Designing an antibody Fv against a bacterial transcriptional regulator

This site on a bacterial transcriptional regulator poses a mixed chemical problem. Aromatic and aliphatic side chains lie alongside lysine, arginine and aspartate, so a binder must cover greasy surface without stranding charges away from water. All structures and effects described here are predictions, and none comes from a binding measurement.

Target: MGDFEVTRRTTIAADPARIHGFIDNFRQWRLWSPWEDADPQLARTYTGPESGLGARYTWRGNRKAGAGAMEIKADAEREIGIELVFEKPFKATNFVTFTLTPTAGGTEVTWRMTGTHSGLMGMLGKVFPIDNLIGKDFDKGLARLKTIAESA

Starting Fv: VH: EVQLLESGPELVRLGASVKVSCKASGYTDDYYLMYWVKQSHGKSLEWIGYILPYNGKTSYNQKFKGKATLTVDKSSSTAFMHLNSLTSEDSAVYYCARIIPPTFFKELIVYWGQGTSVTVSS VL: DIVMTQAAPSVPVTPGESVSISCRSSKSVLNEQEINLLYWFLQRPGQSPQLLIYRADVRASGVPDRFSGSGSGTAFTLRISKVEAEDVGVYYCMQTLELPWTFGGGTKLDVK

The predicted pose of the binder on its target:
């Protein structure tokens, strides 16, 4: 049933630790996440540690942004695991991993998500390349992350 | 403001063919579904078929197989519907519609063209 | 083919009143994930259809909250509370569970 997977990659000319800091702190997502475009009036709540394992972010917004939560479930030097739960407009649970692989010119960042997308599993979902639609958001976010991480 | 612009009204002779176009505003990705709907005067809506621009795959209502052919020109973001061997029963308003499925932080969106009137005269 | 039936071809209504429009399908439109693949559209006079409701009860973007959908399986209702003059038009239900996709016959809302 929700066996989709989306993976996108980019190379960023910055150390893994700098990139890790933009991902493991949900307040920093406002600088790069493609999903921050959805509602300028988004209500955001941050609980738990400011960054890393157990950091939690909850949002509520307009019909595009819906409502949901993210929590860091694994936090290692080169891997960050996030549980992503949507409550609105429809319920879904997804698992997100960022992998930071050092390269000669910087870091290869891999953004991977797996999970259930029940609103997309109907007839319309069967005919669309849903992984490519979500992947476009990932490409946009990775491009913004690259810009910020390579600045100054 | 109009998101899908269909070609103008058509007055065509019995037995001829017609090609209706449906142009999407701006260049966007290929990940949407276009479908076509017939509305005869005083009657309900009939689904004709769909086309997926990213791979050209089509599916037709059996009632319209052999009557309608759906194609897409991705370079111009324009979908086409060709109707052949026209009869008076083909006189109708034809709509194109575009479905963008919901993904995370996106709602389901359905856009409709303004409709193309096709009148078949003897 | 799944036949969609809207038993009332028209319904008169006075602005400010509430109205319900029914749609029945010849087969359940509930998919294997228990999602109703049912839509409601409004076609105002001289205009193309517009989406009001999808998944039986989810309002589309920009649709006022006076519109609500309910029902499951084979029986569905579109409710309009406090009808306004702009709500005049023909309301259609549609299913996408099976090809061919099919519409109901339409219900005209005659706002007086």
């Amino acid at each position: 049933m929700g066996d989709f997977e989306v993976t996108r990659r980019t190379t960023i000319a910055a150390d893994p630790a700098r990139i890790h800091g933009f991902i493991d702190n949900f307040r920093q997502w406002r600088l790069w996440s493609p999903w921050e475009d959805a509602d300028p009036q988004l209500a955001r709540t941050y609980t738990g540690p400011e960054s890393g394992l157990g950091a939690r972010y909850t949002w509520r917004g307009n019909r595009k942004a819906g409502a949901g939560a993210m929590e860091i479930k694994a936090d290692a030097e080169r891997e960050i695991g996030i549980e992503l739960v949507f409550e609105k407009p429809f319920k879904a649970t997804n698992f997100v991993t960022f992998t930071l692989t050092p390269t000669a010119g910087g870091t290869e960042v891999t953004w991977r998500m797996t999970g259930t997308h029940s609103g997309l599993m109907g007839m319309l979902g069967k005919v669309f390349p849903i992984d490519n639609l979500i992947g476009k958001d990932f490409d946009k976010g990775l491009a913004r992350l690259k810009t910020i991480a390579e600045s100054a | 403001e109009v998101q899908l612009l269909e070609s103008g009204p058509e007055l065509v002779r019995l037995g001829a063919s017609v090609k209706v176009s449906c142009k999407a505003s701006g260049y966007t990705d290929d990940y949407y579904l276009m479908y076509w709907v017939k509305q005869s005067h005083g009657k309900s809506l009939e689904w004709i078929g769909y086309i997926l621009p990213y791979n050209g795959k089509t599916s037709y209502n059996q009632k319209f197989k052999g009557k309608a052919t759906l194609t897409v020109d991705k370079s111009s973001s324009t979908a086409f519907m060709h109707l052949n061997s026209l009869t008076s029963e083909d006189s109708a308003v034809y709509y194109c519609a575009r479905i963008i499925p919901p993904t995370f932080f996106k709602e389901l969106i359905v856009y409709w063209g303004q409709g193309t009137s096709v009148t078949v005269s003897s | 083919d799944i036949v969609m039936t809207q038993a009332a071809p028209s319904v008169p209504v006075t602005p400010g009143e509430s109205v319900s429009i029914s749609c029945r399908s010849s087969k359940s439109v509930l998919n294997e994930q228990e999602i109703n693949l049912l839509y409601w559209f409004l076609q105002r006079p001289g205009q193309s259809p517009q989406l009001l409701i999808y998944r039986a009860d989810v309002r589309a973007s920009g649709v006022p909250d006076r519109f609500s959908g309910s029902g499951s399986g084979t029986a569905f209702t579109l409710r309009i509370s406090k009808v306004e003059a702009e709500d005049v038009g023909v309301y259609y239900c549609m299913q996408t569970l099976e090809l061919p996709w099919t519409f109901g016959g339409g219900t005209k809302l005659d706002v007086k």

Numbering is sequential along each chain. Binder residues are marked VH or VL; unmarked residues belong to the target. Each variant is built from, and compared with, the best design so far, called the incumbent.

1. Q: In CDR-H3, VH K106 forms a salt bridge with D137, while VH E107 pairs with R63 and lies against K64. What do VH K106E and VH E107D do?
A: The pair is computed to be unfavorable, and no reliable pose emerges. An acid facing D137 and a shorter reach toward R63 could each weaken the charge pairing.

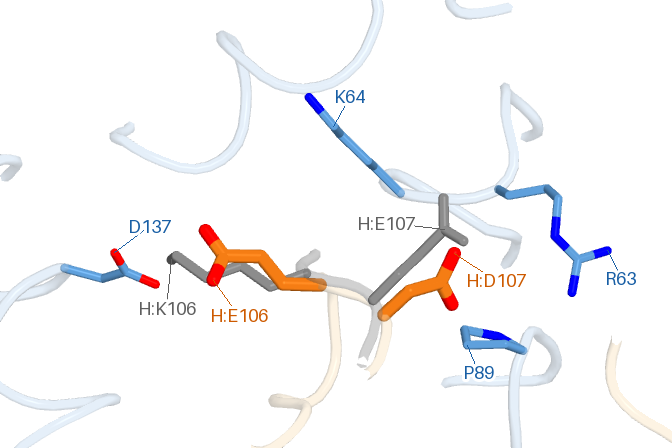
VH K106E and VH E107D, laid onto the incumbent's pose near R63, K64 and D137, with old side chains gray, new ones orange and target residues blue. Each close-up shows one of several predicted models, with close polar atoms joined by dashes; the text counts only contacts that most of the models share.

2. Q: VH I99 rests on L124, and VH K106 pairs with D137. How does CDR-H3 take VH I99M with VH K106G?
A: The result is a predicted loss, with no dependable pose. Glycine cannot keep the salt bridge and may loosen the loop, though methionine could also contribute.

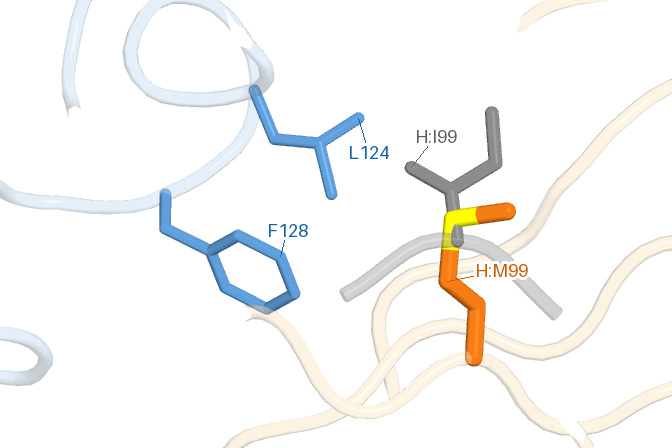
VH I99M beside L124 and F128.

3. Q: VH L33 in CDR-H1 sits against F128, and VL I35 in CDR-L1 grazes S118 and G119. What follows from VH L33K plus VL I35L?
A: This variant is far inferior by the score and cannot be placed with confidence. Burying a charge against F128 is the likelier cause, but neither swap is tested alone.

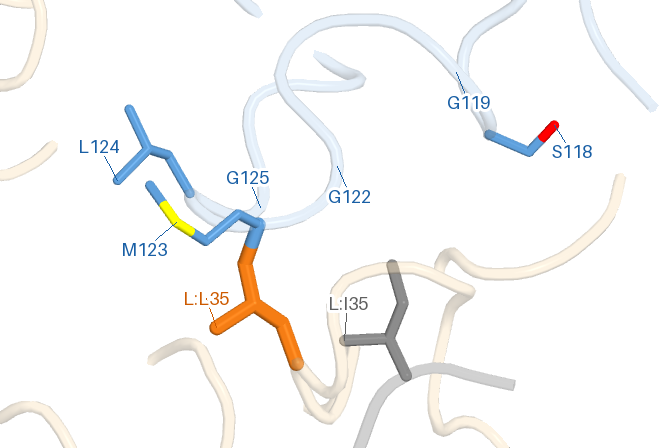
VL I35L with S118, G119 and the stretch from G122 to G125.

4. Q: VH E107 meets R63 and K64, while VL L37 in CDR-L1 covers G122. How do VH E107D and VL L37K fare?
A: They bring a large predicted loss and leave the pose uncertain. The shorter acid may reach R63 poorly, and lysine may be ill suited to the surface around G122.

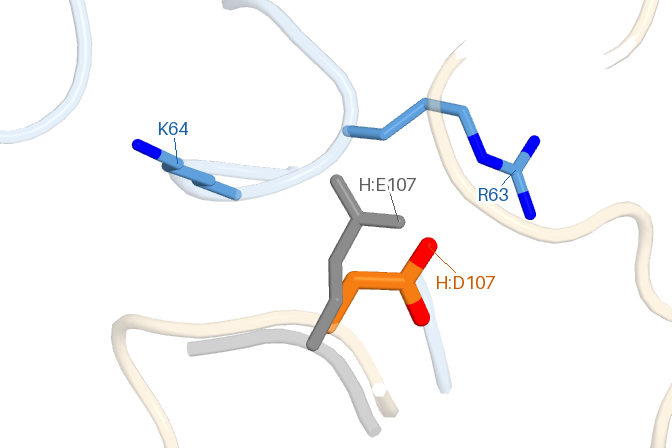
VH E107D, laid onto the incumbent's pose near R63 and K64.

5. Q: VH I99 contacts L124, and VL I35 skims S118 and G119. What happens with VH I99G and VL I35L?
A: The variant is inferior by the score. No trustworthy pose is available, but glycine presumably gives up the nonpolar contact with L124.

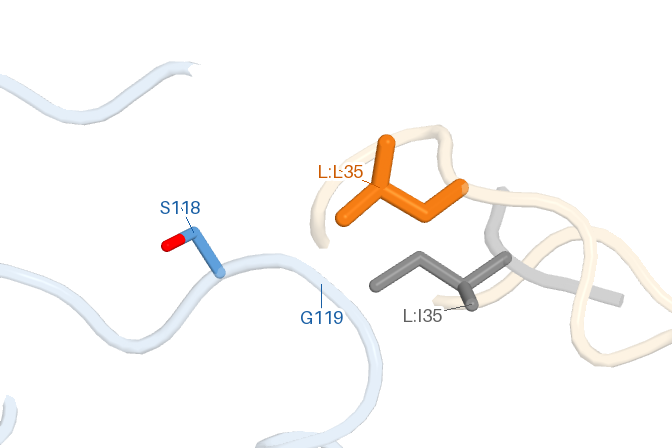
VL I35L next to S118 and G119.

6. Q: In CDR-H3, VH T103 touches L133 and I134, and VH F104 nestles among F4, F86, N94, M113 and I134. What comes of VH T103R with VH F104G?
A: The combination is computed to be strongly unfavorable, and its pose is unresolved. Removing the ring probably empties a hydrophobic pocket, while arginine brings bulk and charge to nonpolar neighbors.

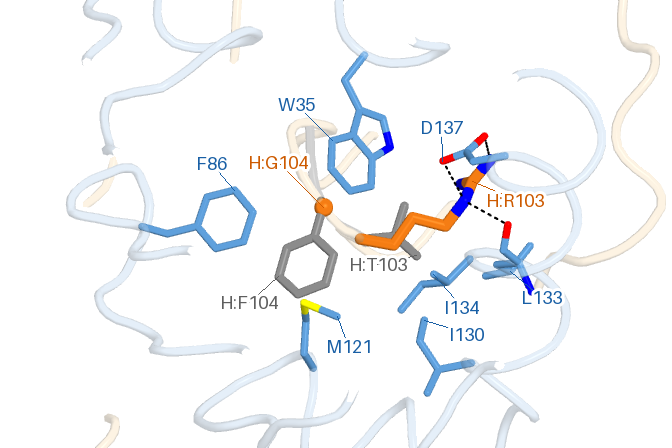
VH F104G and VH T103R among W35, F86, L133, I134 and D137.

7. Q: VH Y32 in CDR-H1 brushes F128, and VH Y54 in CDR-H2 leans on P129. What is the effect of VH Y32E and VH Y54F?
A: A predicted loss leaves the starting design as the incumbent. With no reliable pose, an acid near F128 and the missing hydroxyl at VH 54 are both plausible causes.

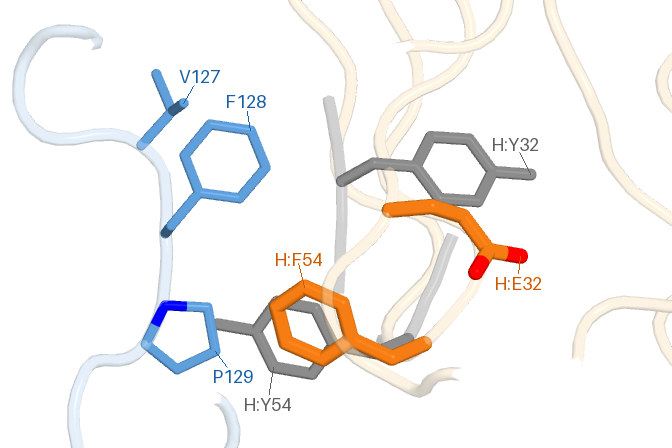
VH Y54F and VH Y32E near V127, F128 and P129.

8. Q: VH P102 in CDR-H3 lightly touches F90 and L120, as VL I35 does S118 and G119. How do VH P102E and VL I35V compare?
A: The variant is superior by the score and becomes the incumbent. VH E102 only grazes P89, L120 and M121, and VL V35 holds no steady contact. New packing appears elsewhere: VH P101 on M121, VL R55 on P89 and VL L99 on M123. The benefit may therefore be indirect, through a resettling of the loops.

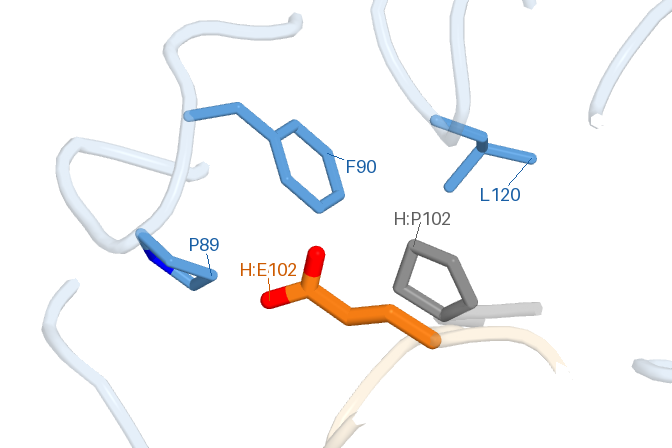
VH P102E beside P89, F90 and L120.

9. Q: In this incumbent, VH I99 just reaches L124 and F128, and VL L37 covers G122. What do VH I99L and VL L37D bring?
A: They give a predicted gain, and both are carried forward. VH L99 settles against L124, VH E102 gains packing on F90, and VL D37 skims G122 and M123. Leucine's shape may fit L124 better than the other side chains tried, although its share cannot be separated from the aspartate's.

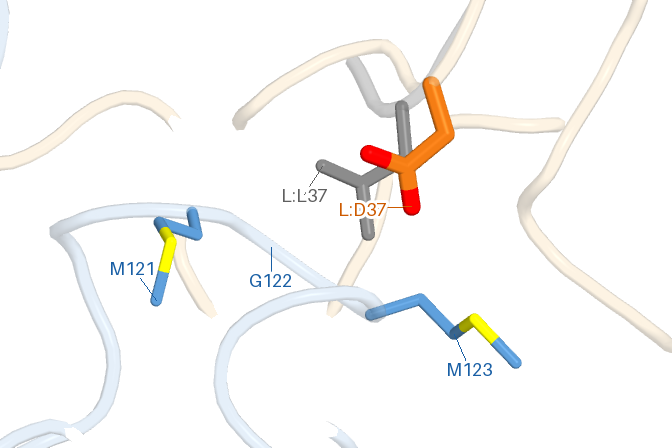
VL L37D near M121, G122 and M123.

10. Q: In CDR-L2, VL R55 lies across P89 and F90, and VL D57 brushes R63. How does the design respond to VL R55F and VL D57N?
A: The swaps are computed to be unfavorable. VL F55 meets M121 instead, and VL N57 has no lasting contact. VH L52 loses F128, VH E102 loses F90 and VH F105 loses W35. These losses apparently outweigh new packing of VH L99 on F128 and VH K106 on F86, and a hydrogen bond from VH T103 to D137.

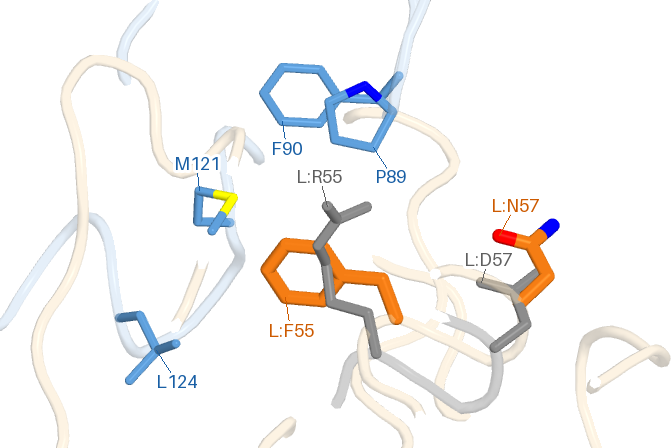
VL R55F and VL D57N with P89, F90, M121 and L124.

11. Q: VH L33 presses on F128, and VL D37 grazes G122 and M123. What results from VH L33Y with VL D37N?
A: The predicted loss is large, and no convincing pose is found. Tyrosine may crowd F128, or the charge at VL 37 may matter. Both replacements of VH L33 accompany large losses, suggesting a need for a modest nonpolar side chain, though neither is isolated.

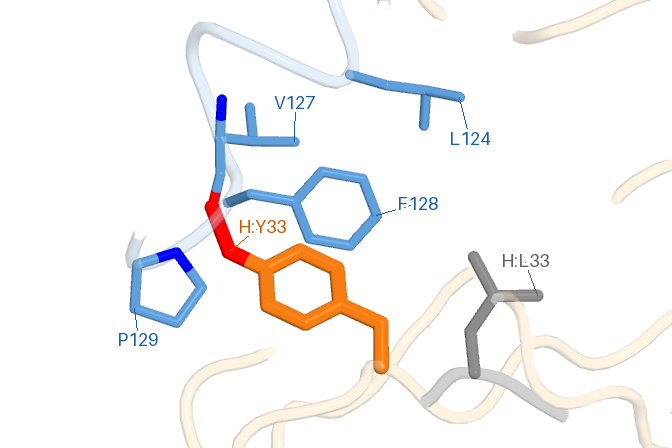
VH L33Y among L124, V127, F128 and P129.

12. Q: VH L108 in CDR-H3 just reaches L124, while VL R59 in CDR-L2 holds its positive charge close to R63. What about VH L108V and VL R59F?
A: By the score, this variant is inferior. VL F59 lies against R63, VH V108 has no steady contact, and VH Y54 loses a hydrogen bond to the V127 backbone. Any relief of repulsion seems too small to offset the other changes.

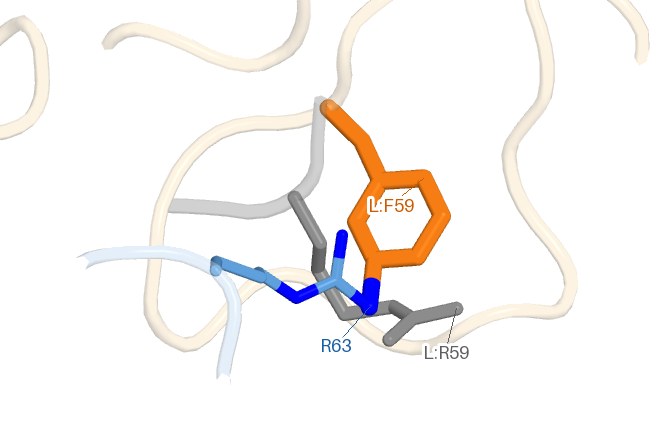
VL R59F beside R63.

13. Q: VH E102 now rests on F90, and VL V35 brushes G119. What happens when VH E102P and VL V35I restore the starting residues?
A: The reversal is a predicted loss. VH P102 only grazes M121, while VL I35 picks up F90 and VH F104 picks up N94. However, VH Y54 loses its bond to V127, VH L99 loses L124 and VL R55 loses P89, again suggesting that this pair acts through other residues.

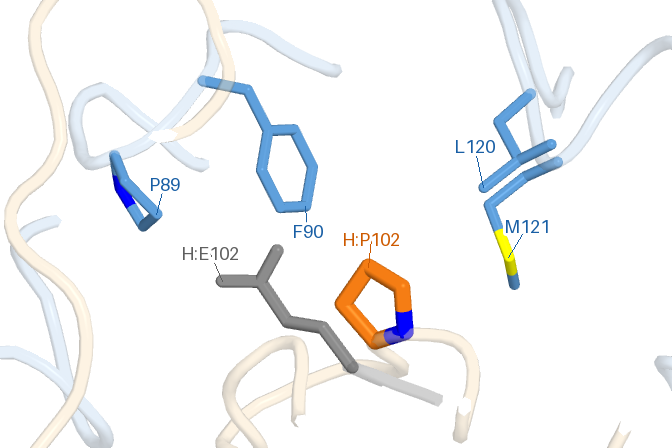
VH E102P near P89, F90, L120 and M121.

14. Q: VL R59 still sits near the like charge of R63, and VL A60 has no steady target contact. How do VL R59Q and VL A60Q fare?
A: The pair is computed to be favorable, making this the incumbent. VL Q59 lies against R63 and hydrogen bonds to it, including through backbone, while VL Q60 only brushes it. Glutamine probably helps by removing repulsion and offering polar bonding that a phenylalanine side chain cannot, though VL Q60 may contribute.

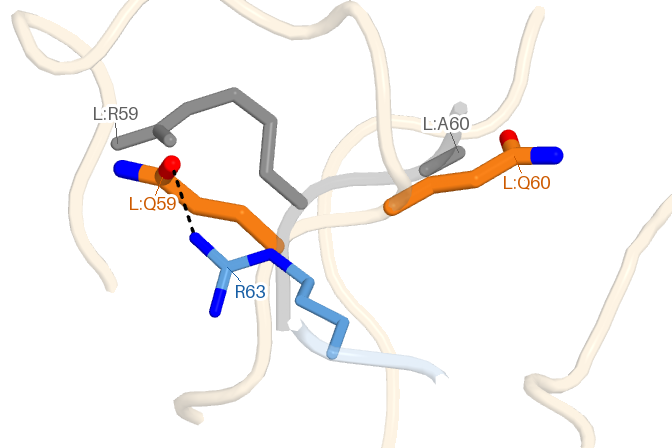
VL R59Q and VL A60Q beside R63.

15. Q: VH E102 now skims P89, F90, G119 and L120, and VL Q33 in CDR-L1 leans on H117. What do VH E102P and VL Q33E do?
A: The variant is inferior by the score. VH P102 contacts F90 and M121, and VL E33 shifts to S118. VH F104 gains A92 and VL V63 gains a backbone hydrogen bond to R63, but VH F105 loses A38 and A65. Poorer seating of that ring may outweigh the additions.

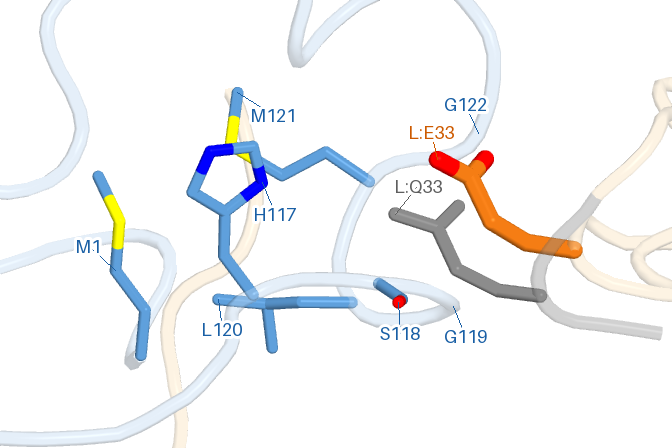
VL Q33E along the stretch from H117 to G122.

Variant 14 is the best overall, far superior to the start by the score, with a predicted interface of moderate confidence. It carries VH I99L, VH P102E, VL I35V, VL L37D, VL R59Q and VL A60Q.

Final Fv: VH: EVQLLESGPELVRLGASVKVSCKASGYTDDYYLMYWVKQSHGKSLEWIGYILPYNGKTSYNQKFKGKATLTVDKSSSTAFMHLNSLTSEDSAVYYCARLIPETFFKELIVYWGQGTSVTVSS VL: DIVMTQAAPSVPVTPGESVSISCRSSKSVLNEQEVNDLYWFLQRPGQSPQLLIYRADVQQSGVPDRFSGSGSGTAFTLRISKVEAEDVGVYYCMQTLELPWTFGGGTKLDVK

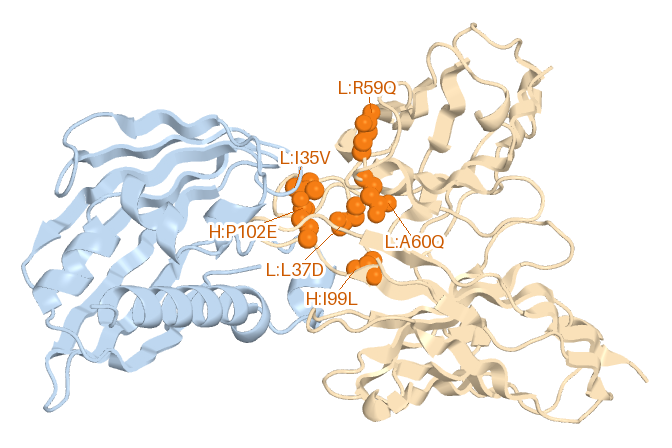
The final complex, with the target pale blue, the binder pale orange and side chains that differ from the start as orange spheres.

The predictions favor a hydrophobic center built on CDR-H3. Aromatic VH F104 sits among F4, F86, M113 and I134, and VH F105 among W35, A38, W59, A65 and F86. Nonpolar VH L33, L52, L99 and P101 gather around the target's F128, while VL L99 and VL W101 cover the patch at M123 and L124.

Around this center, the models favor matched polar groups: VH D29 with K136, VH K106 with D137, tyrosines at VH 31 and VH 54 bonding to N132 and the V127 backbone, and neutral VL Q59 at R63. They keep VH E107 against K64 and VL R55 against F90. Acids at the lightly engaged VH 102 and VL 37 are favored alongside their partner swaps.

Because every swap is tested in a pair, the cautions are inferences. The predictions argue against glycine at VH 99, 104 or 106, charge or extra bulk at VH 33, a shorter acid at VH 107, and like charges facing D137 or R63.